# Refitting an antibody around a leucine in a Mut7-C protein

A leucine sits on a loop between a glycine and an aspartate, with strands on one flank and charged residues on the other. This was the site occupied by an antibody Fv on the ubiquitin Mut7-C domain-containing protein of a Candidatus Rokubacteria bacterium. All structures and binding effects described here were computed, and none was measured.

Target sequence: MEPSRARDAHSPRRPSSRRRGPPVRRIRRTGRVQVRVEVRLFATLVSFLPPDSREGAAILEVPDHSTVSDVVRRLGIPADLDRVTLVNGLDSRPDDTLRSGDVLTVFPPLAGGR

Starting Fv: VH: QVQLVQSGAEVKKPGESVKVSCKASGYTFTSGVIHWVRQAPGQGLEWMGWIIINYGITQYNEKFKGRVTITADKSTSTAYMELSSLRSEDTAVYYCARAHSDGFYWGQGTTVTVSS VL: DIQMTQSPSSLSASVGDRVTITCKASQNIRDRLAWYQQKPGKAPKLLISSATSLQSGVPSRFSGSGSGTDFTLTISSLQPEDFATYFCQQGASIPITFGQGTKVEIK

Predicted complex (target, then binder):
């Protein structure tokens, strides 16, 4: 019986075809605390979602205290591209911080952008 | 400035459904997001969900899961909230609202009375 | 869910009094807080957004302060038109939630 040394994800070069990541090594992550944010992108912005996204949405793990601006940049949305950002359905500022369970919605402006 | 004009008051019996409309108009309606909030008599305010009118995308308060449906007709810039399986505790004023910073600007409200 | 708790639930005051209403959030909401005034039969009116930002057309006797979990609405010199119910609202987390209200009545 051999304990899993997963450490995780570093079982190097194991195919990820199924039990991706394994077992049962004690589940610990080193590094900064992460939060999980749902990001929803619409219209022409859908192309900025990660490839494994579904129905215009993805869950991102980002460092605690990440801002709206940080997440938009991580998605690769150009700084000069017009967009509306909402956090939980309310207007947001670029420096607003995100928490686990937040929904960040990004879409093109209705009047000004098109 | 965006104006929100809601449909008129409704009287319903338990078990029925009600559908309230909210027409948005105005020069600077850029986000197209409409929220729904209700207020029972003598009670606080309760957020129900929101819709992006032009895309039909919604998010609901889990409390109303399965009973509330929010829809929109983008050609008339109108959002709708339908609440099914009504009970007396659903008697309230139903507001549509649009975000402004962290808060809302509100429609005039629609009184829904549920009584046998 | 983030609970918003207001104090007091009601108060009696005279014209000219300084009125203070508090709102506590069950979690840190930074500055994501709004204050409303509501008169009977009317929709809520937004007074303050982002905890401290006075809305256009709202008299300067209204002010907001606080951040994190503890917030205060102050009316520096109460006027006859200020007798109403006041609510706080957080916009930091789904579902969006409101305080239970504070009714300000004439003494």
């Amino acid at each position: 019986m051999e304990p899993s040394r997963a450490r995780d994800a570093h079982s190097p070069r194991r195919p990820s075809s199924r039990r991706r990541g394994p077992p049962v090594r004690r589940i610990r992550r080193t590094g900064r605390v992460q939060v999980r944010v749902e990001v929803r992108l619409f219209a022409t912005l859908v192309s900025f979602l990660p490839p494994d996204s579904r129905e215009g949405a993805a869950i991102l793990e980002v460092p605690d205290h990440s801002t709206v601006s940080d997440v938009v940049r991580r998605l690769g949305i150009p700084a000069d591209l017009d967009r509306v950002t909402l956090v939980n359905g309310l207007d947001s500022r670029p420096d607003d911080t995100l928490r686990s369970g937040d929904v960040l919605t990004v879409f093109p402006p209705l009047a000004g952008g098109r | 400035q965006v104006q929100l004009v809601q449909s008129g008051a409704e009287v319903k019996k338990p078990g029925e459904s009600v559908k309230v409309s909210c027409k948005a108009s105005g020069y600077t309606f850029t986000s197209g997001v409409i929220h729904w909030v209700r207020q029972a008599p003598g009670q606080g305010l309760e957020w129900m969900g929101w819709i992006i009118i032009n895309y039909g995308i919604t998010q609901y308060n889990e409390k109303f899961k399965g009973r509330v449906t929010i829809t929109a007709d983008k050609s008339t810039s109108t959002a709708y909230m339908e609440l099914s399986s009504l009970r007396s505790e659903d008697t309230a004023v139903y507001y549509c609202a649009r975000a402004h910073s962290d808060g809302f600007y509100w429609g005039q409200g629609t009184t829904v009375t549920v009584s046998s | 869910d983030i609970q918003m708790t207001q104090s007091p639930s009601s108060l009696s005051a005279s014209v000219g009094d300084r009125v203070t209403i508090t709102c506590k959030a069950s979690q840190n909401i930074r500055d994501r807080l709004a204050w409303y005034q509501q008169k009977p039969g009317k929709a809520p009116k937004l007074l303050i957004s982002s905890a401290t930002s006075l809305q256009s057309g709202v008299p300067s006797r209204f002010s907001g302060s606080g951040s994190g979990t503890d917030f205060t609405l102050t009316i520096s010199s109460l006027q006859p038109e200020d007798f109403a119910t006041y609510f706080c609202q957080q916009g930091a987390s789904i579902p969006i939630t409101f305080g239970q209200g504070t009714k300000v009545e004439i003494k």

Numbering runs sequentially along each chain. Antibody residues carry a VH or VL prefix, and all others belong to the target.

## VH W50Q and VL G91V

VH Trp50 rested on Gly89, and VL Gly91 grazed Leu90. The candidate ranked lower than the starting design. With no dependable pose to inspect, either the lost ring or the added valine could have been responsible.

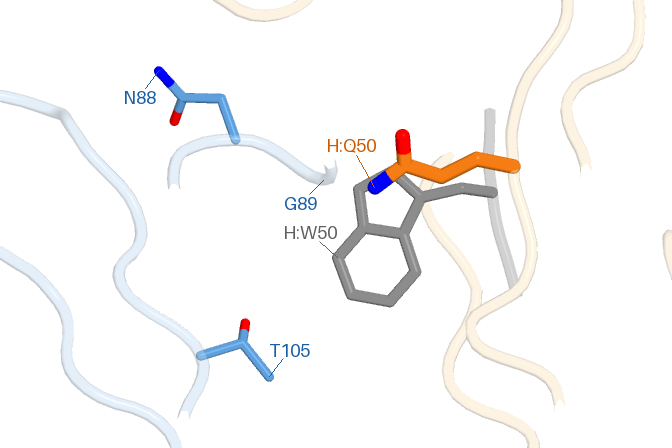
VH W50Q near Asn88, Gly89 and Thr105, with the old side chain in gray, the new in orange and the target in blue. In every panel, a dashed line is a polar contact in that particular model; the text follows the consensus of the predictions, so the two can differ.

## VH W50T and VL D31W

The same tryptophan was replaced along with VL Asp31, which formed a salt bridge with Arg93. The predicted loss was large, and the binding mode uncertain. Tryptophan cannot supply the aspartate's charge, though the threonine may also have contributed.

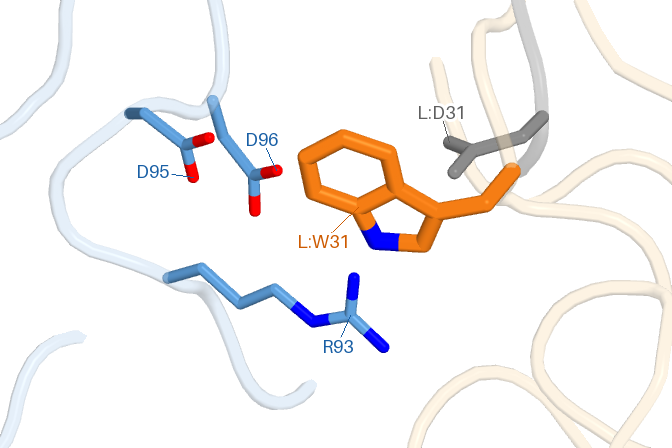
VL D31W beside Arg93, Asp95 and Asp96.

## VH S31K and VH I52R

VH Ser31 brushed Val84 and Phe107, while VH Ile52 packed against Phe107. This pair ranked far lower and could not be placed reliably. Long, charged side chains were probably a poor match for that hydrophobic patch.

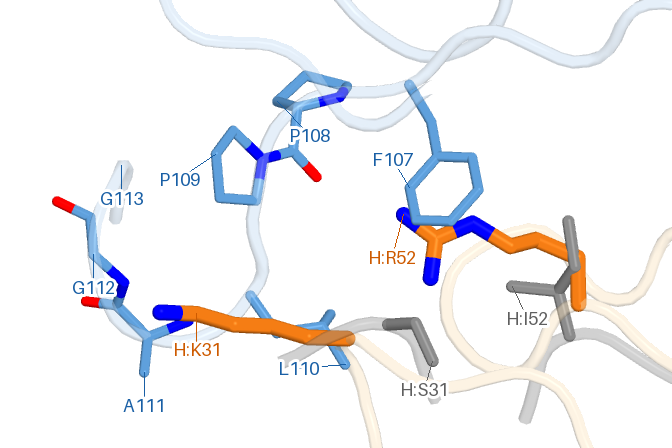
VH I52R and S31K, overlaid on the earlier pose, near Phe107 through Gly113.

## VH F104L and VL R32P

VH Phe104 lay against Leu90. VL Arg32 hydrogen-bonded to the Asp91 backbone and paired with Asp96. Predicted binding was much weaker, with no convincing pose. Proline can make neither of the arginine's interactions, and leucine may have covered Leu90 less well.

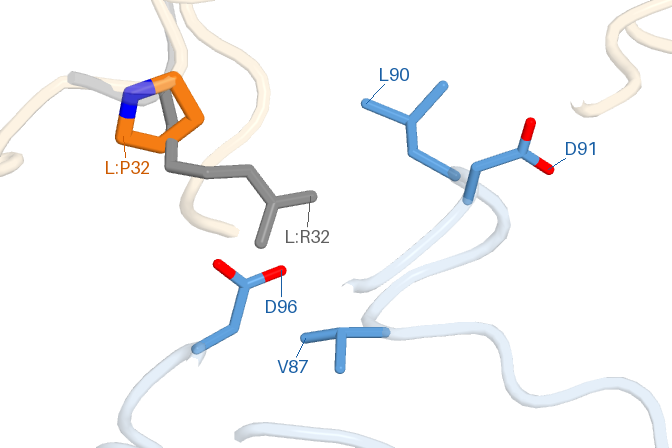
VL R32P, overlaid on the earlier pose, with Val87, Leu90, Asp91 and Asp96.

## VH Y55F, VH S101G and VL I94N

VH Tyr55 touched Ala43 and Phe107, VH Ser101 made a backbone hydrogen bond to Asp91, and VL Ile94 leaned on Asn88 and Val103. The candidate ranked higher and became the current lead.

VH Phe55 now packed on Phe42, and VH Gly101 bonded to Asp91 main chain to main chain. VL Asn94 stayed against Asn88 while adding backbone hydrogen bonds with Gly101 and Asp102. An amide plausibly suited that polar turn, but the three mutations were never separated.

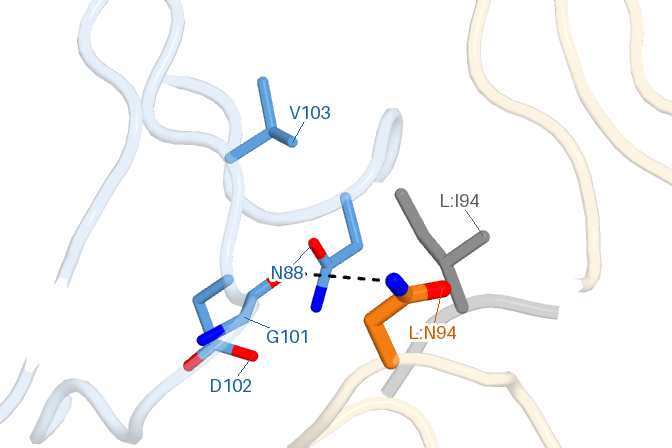
VL I94N among Asn88, Gly101, Asp102 and Val103.

## VH Y27E, VH H35R and VH G101R

VH Tyr27 skimmed Gly112, VH His35 bonded to the Gly89 backbone and packed on Leu90, and VH Gly101 held Asp91. A large predicted loss followed. The pose was unresolved, but two arginines may have overcrowded the space around the leucine's loop.

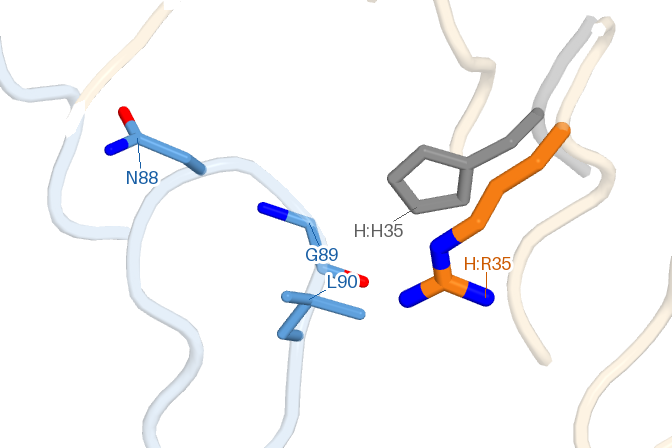
VH H35R, overlaid on the earlier pose, facing Asn88, Gly89 and Leu90.

## VH S31V, VH G101L and VL Q27L

VH Ser31 had no persistent partner, VH Gly101 bonded to Asp91, and VL Gln27 just reached Arg99. The candidate was predicted to bind more weakly. Yet VH Val31 packed on Leu110, and VH Leu101 kept the backbone bonds. Apart from a possible repulsion between VL Asp31 and Asp96, the contacts offered little explanation.

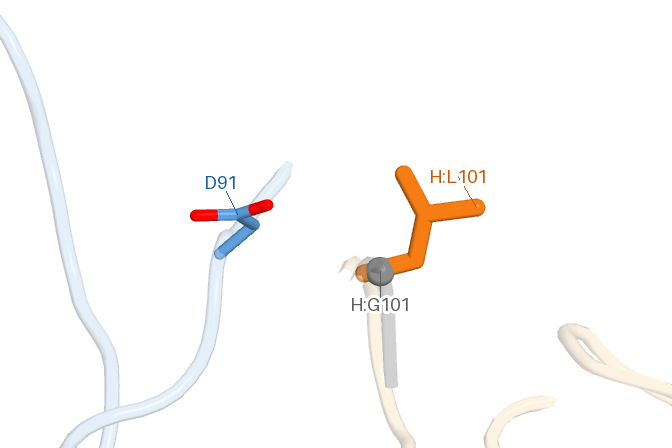
VH G101L beside Asp91, with the old binder overlaid on the new pose.

## VH F55Y, VL A92K and VL S93N

VH Phe55 sat on Phe42, VL Ala92 lightly touched Asn88, Arg99 and Asp102, and VL Ser93 hydrogen-bonded to Asp102. This combination ranked far below the current lead.

The pose shifted, although VH Tyr55 still met Phe42. VL Lys92 formed a salt bridge with Asp102 but came close to the like-charged Arg99, and both VL Asn93 and VL Asn94 lacked the earlier bonds to Asp102. Extra bulk and charge may have displaced the loop.

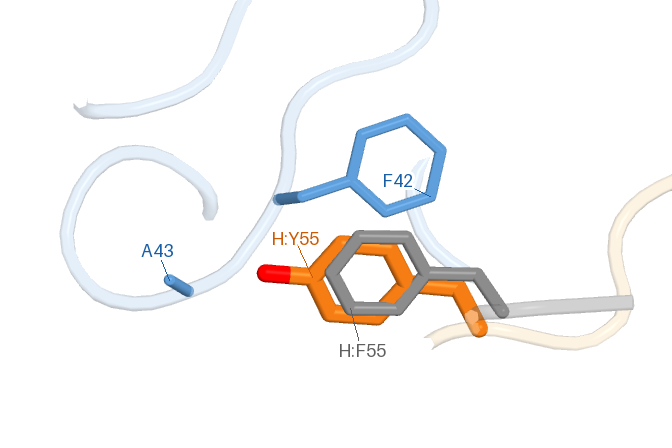
VH F55Y next to Phe42 and Ala43.

## VH D102E and VL R32F

VH Asp102 made only glancing contact with Leu90, whereas VL Arg32 engaged Asp91 and Asp96. The result was a steep predicted loss, without a trustworthy pose. Losing the arginine's charge and hydrogen bonding seemed the likelier cause.

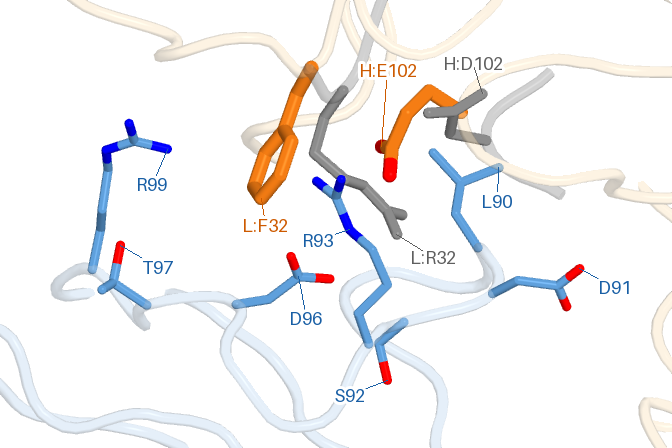
VL R32F and VH D102E near Leu90, Asp91, Arg93 and Asp96.

## VL S93G

This lone mutation removed the hydroxyl through which VL Ser93 bonded to Asp102. The candidate was predicted to bind more tightly and took over as the current lead.

The glycine itself hardly touched the target, and VL Asn94 also lost its bond to Asp102, but VL Ala92 gained a backbone hydrogen bond to Arg99. Glycine's conformational freedom perhaps let the loop settle better, outweighing the bonds given up.

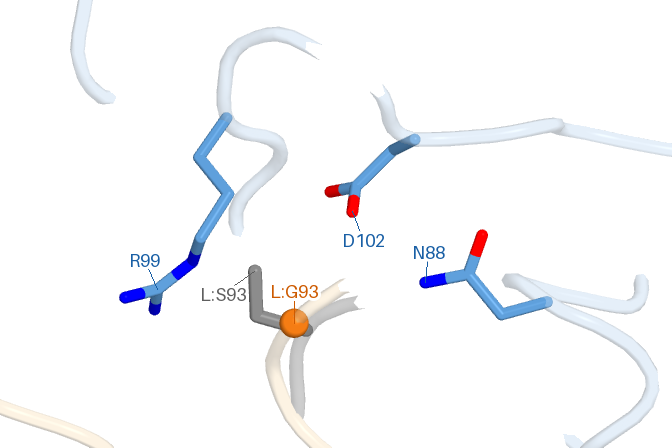
VL S93G near Asn88, Arg99 and Asp102.

## VH W50Y and VH N54A

VH Trp50 covered Asn88 and Gly89, and VH Asn54 packed on Leu110. Together the mutations gave a predicted gain and were carried forward.

VH Tyr50 kept the same partners, while VH Ala54 nearly let go of Leu110. Elsewhere VH Ile52 reached Thr105 and VL Arg30 reached Asp95. Smaller side chains may have allowed a closer approach.

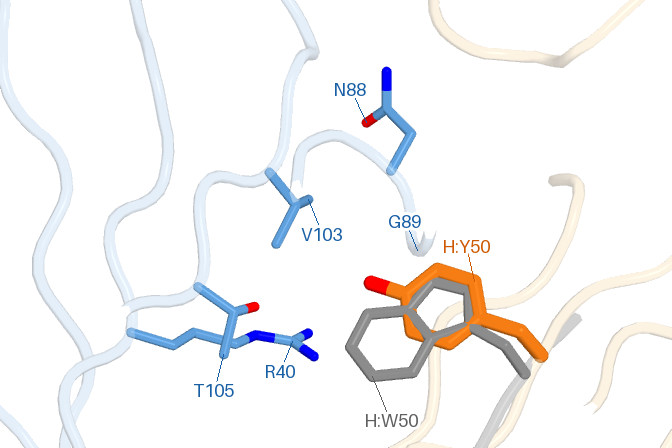
VH W50Y with Arg40, Asn88, Gly89, Val103 and Thr105.

## VL G93M and VL N94F

VL Gly93 lay lightly against the target, and VL Asn94 packed on Asn88 and bonded to the Gly101 backbone. The candidate ranked much lower, and its placement was unreliable. Two large hydrophobic residues probably fitted the polar turn badly.

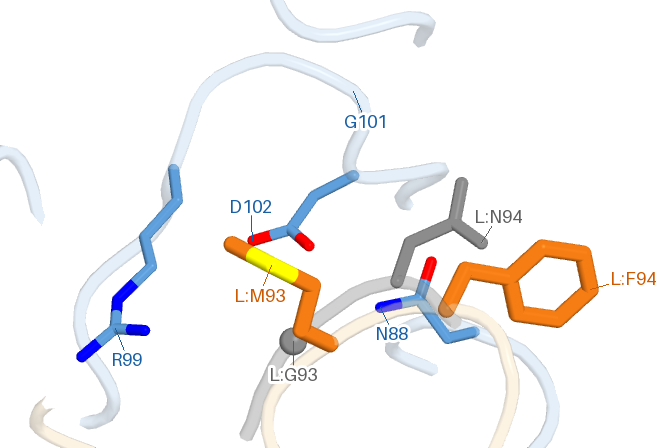
VL N94F and G93M near Asn88, Arg99, Gly101 and Asp102.

## VL R32K and VL A92I

VL Arg32 linked the Asp91 backbone with Asp96, and VL Ala92 made its backbone bond to Arg99. Binding was predicted to be far weaker.

VL Lys32 kept the salt bridge but missed Asp91, while VL Ile92 packed on Arg99 and bonded to Asn88 instead. Charge alone may not replace arginine's branched set of hydrogen-bond donors, though the isoleucine's bulk could also explain the loss.

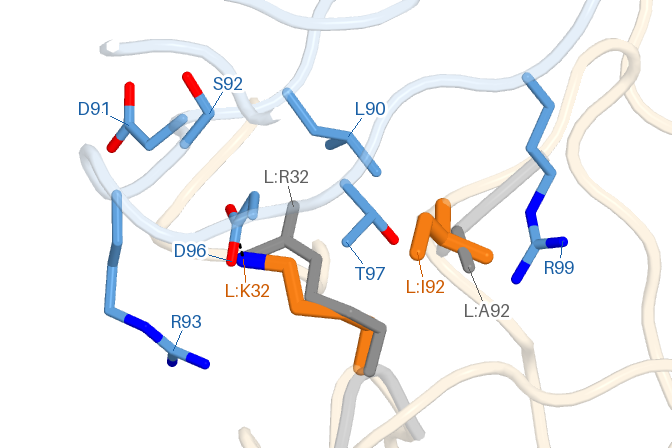
VL R32K and A92I with Asp91, Arg93, Asp96 and Arg99.

## VH Q59Y and VL Q27E

VH Gln59 rested on Val103, and VL Gln27 grazed Arg99. The ranking was essentially unchanged, so the current lead stayed. VH Tyr59 hydrogen-bonded to Glu38 and Arg40, and VL Glu27 paired with Arg99. Such peripheral polar contacts may only have repaid the cost of displacing water.

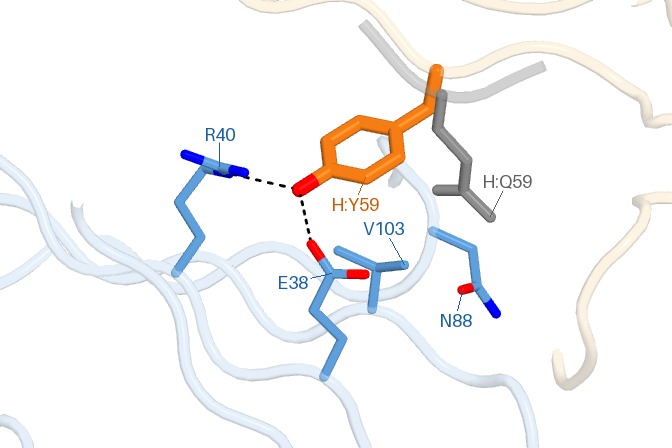
VH Q59Y among Glu38, Arg40, Asn88 and Val103.

## VH H35F and VH F104I

VH His35 bonded to the Gly89 backbone, and VH Phe104 packed on Leu90. The candidate ranked far lower and found no well-defined pose. Phenylalanine cannot make the histidine's hydrogen bond, and isoleucine may have been a poor substitute for the flat ring.

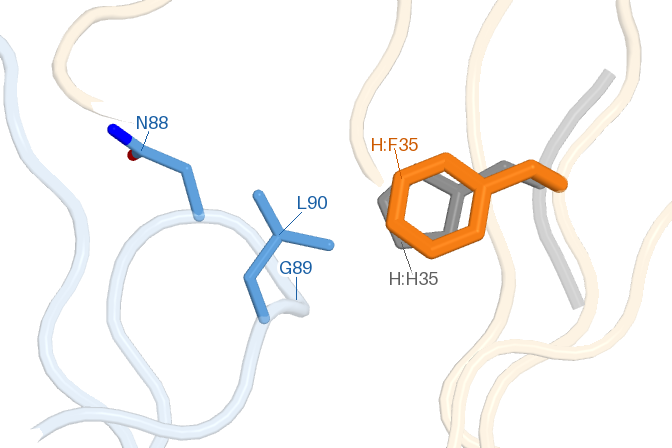
VH H35F facing Asn88, Gly89 and Leu90.

## VH H35P, VH G101L and VL I96T

These positions contacted Gly89, Asp91 and Leu90, respectively. Changing all three brought a large predicted loss. VH Pro35 and VL Thr96 made no lasting contact, and VH Leu101 retained only part of the bonding to Asp91. The grip on the central loop had apparently loosened from several sides.

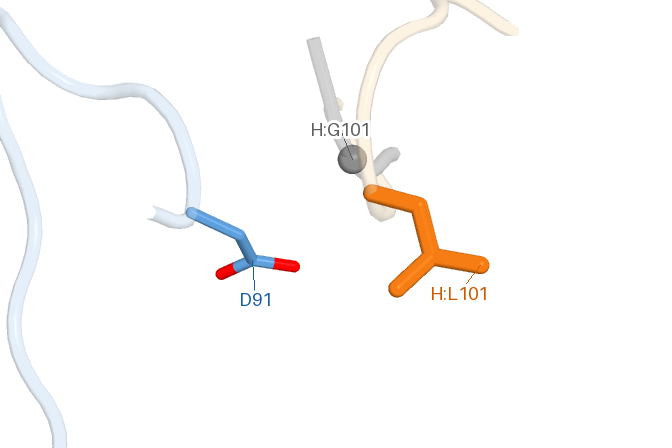
VH G101L alongside Asp91.

## VH Y50P and VH I57S

VH Tyr50 lay over Asn88 and Gly89, and VH Ile57 packed on Arg40 and Phe42. The candidate ranked higher and became the current lead.

VH Pro50 still touched Gly89, and VH Ser57 hydrogen-bonded to Arg40 while staying against Phe42. VH Gln59 now packed on Asn88, and VH His35 returned to Leu90. An aromatic residue was evidently dispensable at VH position 50, and the compact proline may have made room for its neighbors, although the serine could equally account for the gain.

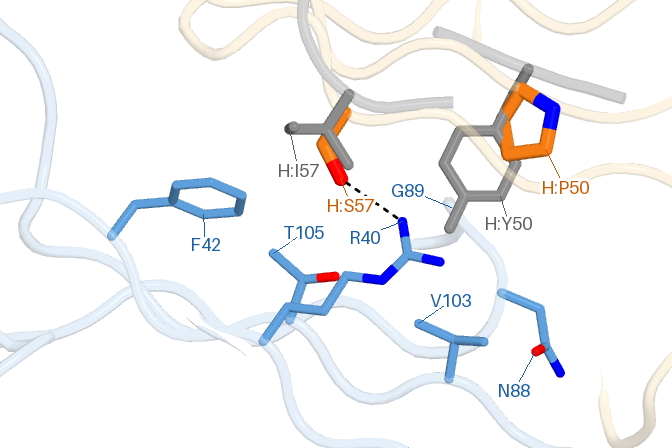
VH Y50P and I57S with Arg40, Phe42, Asn88 and Gly89.

## What the target asked of a binder

That candidate was the best overall, ranking far above the start with a confidently modelled interface. It carried VH W50P, N54A, Y55F, I57S and S101G, plus VL S93G and I94N.

Final Fv: VH: QVQLVQSGAEVKKPGESVKVSCKASGYTFTSGVIHWVRQAPGQGLEWMGPIIIAFGSTQYNEKFKGRVTITADKSTSTAYMELSSLRSEDTAVYYCARAHGDGFYWGQGTTVTVSS VL: DIQMTQSPSSLSASVGDRVTITCKASQNIRDRLAWYQQKPGKAPKLLISSATSLQSGVPSRFSGSGSGTDFTLTISSLQPEDFATYFCQQGAGNPITFGQGTKVEIK

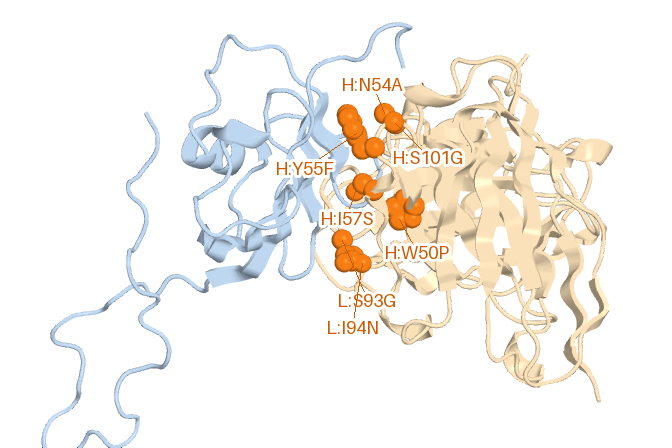
The final complex, with the target in pale blue, the binder in pale orange and the changed side chains as orange spheres.

The predictions favored a close grip on the Gly89 to Asp91 loop. VH His35 bonded to its backbone, VH Phe104 and VL Ile96 provided hydrophobic cover for Leu90, and VH Gly101 met Asp91 through the main chain. VL Arg32 tied Asp91 to Asp96, and every candidate replacing it ranked far lower, though always with a second mutation.

On the flanks, the favored design set hydrophobic VH Ile52 against Leu86 and Thr105, and VH Phe55 against Phe42, Phe107 and Leu110. It had compact residues at VH positions 50, 54 and 57, the last a serine bonding to Arg40, and kept VL Asp31 opposite Arg93. Along Arg99 to Asp102, the predictions preferred VL Ala92, VL Gly93 and polar VL Asn94, with only the glycine's benefit shown in isolation.

They argued against bulk at VL positions 92 and 93 or VH position 101, long positive side chains near Phe107, and disturbing the residues that enclosed Leu90.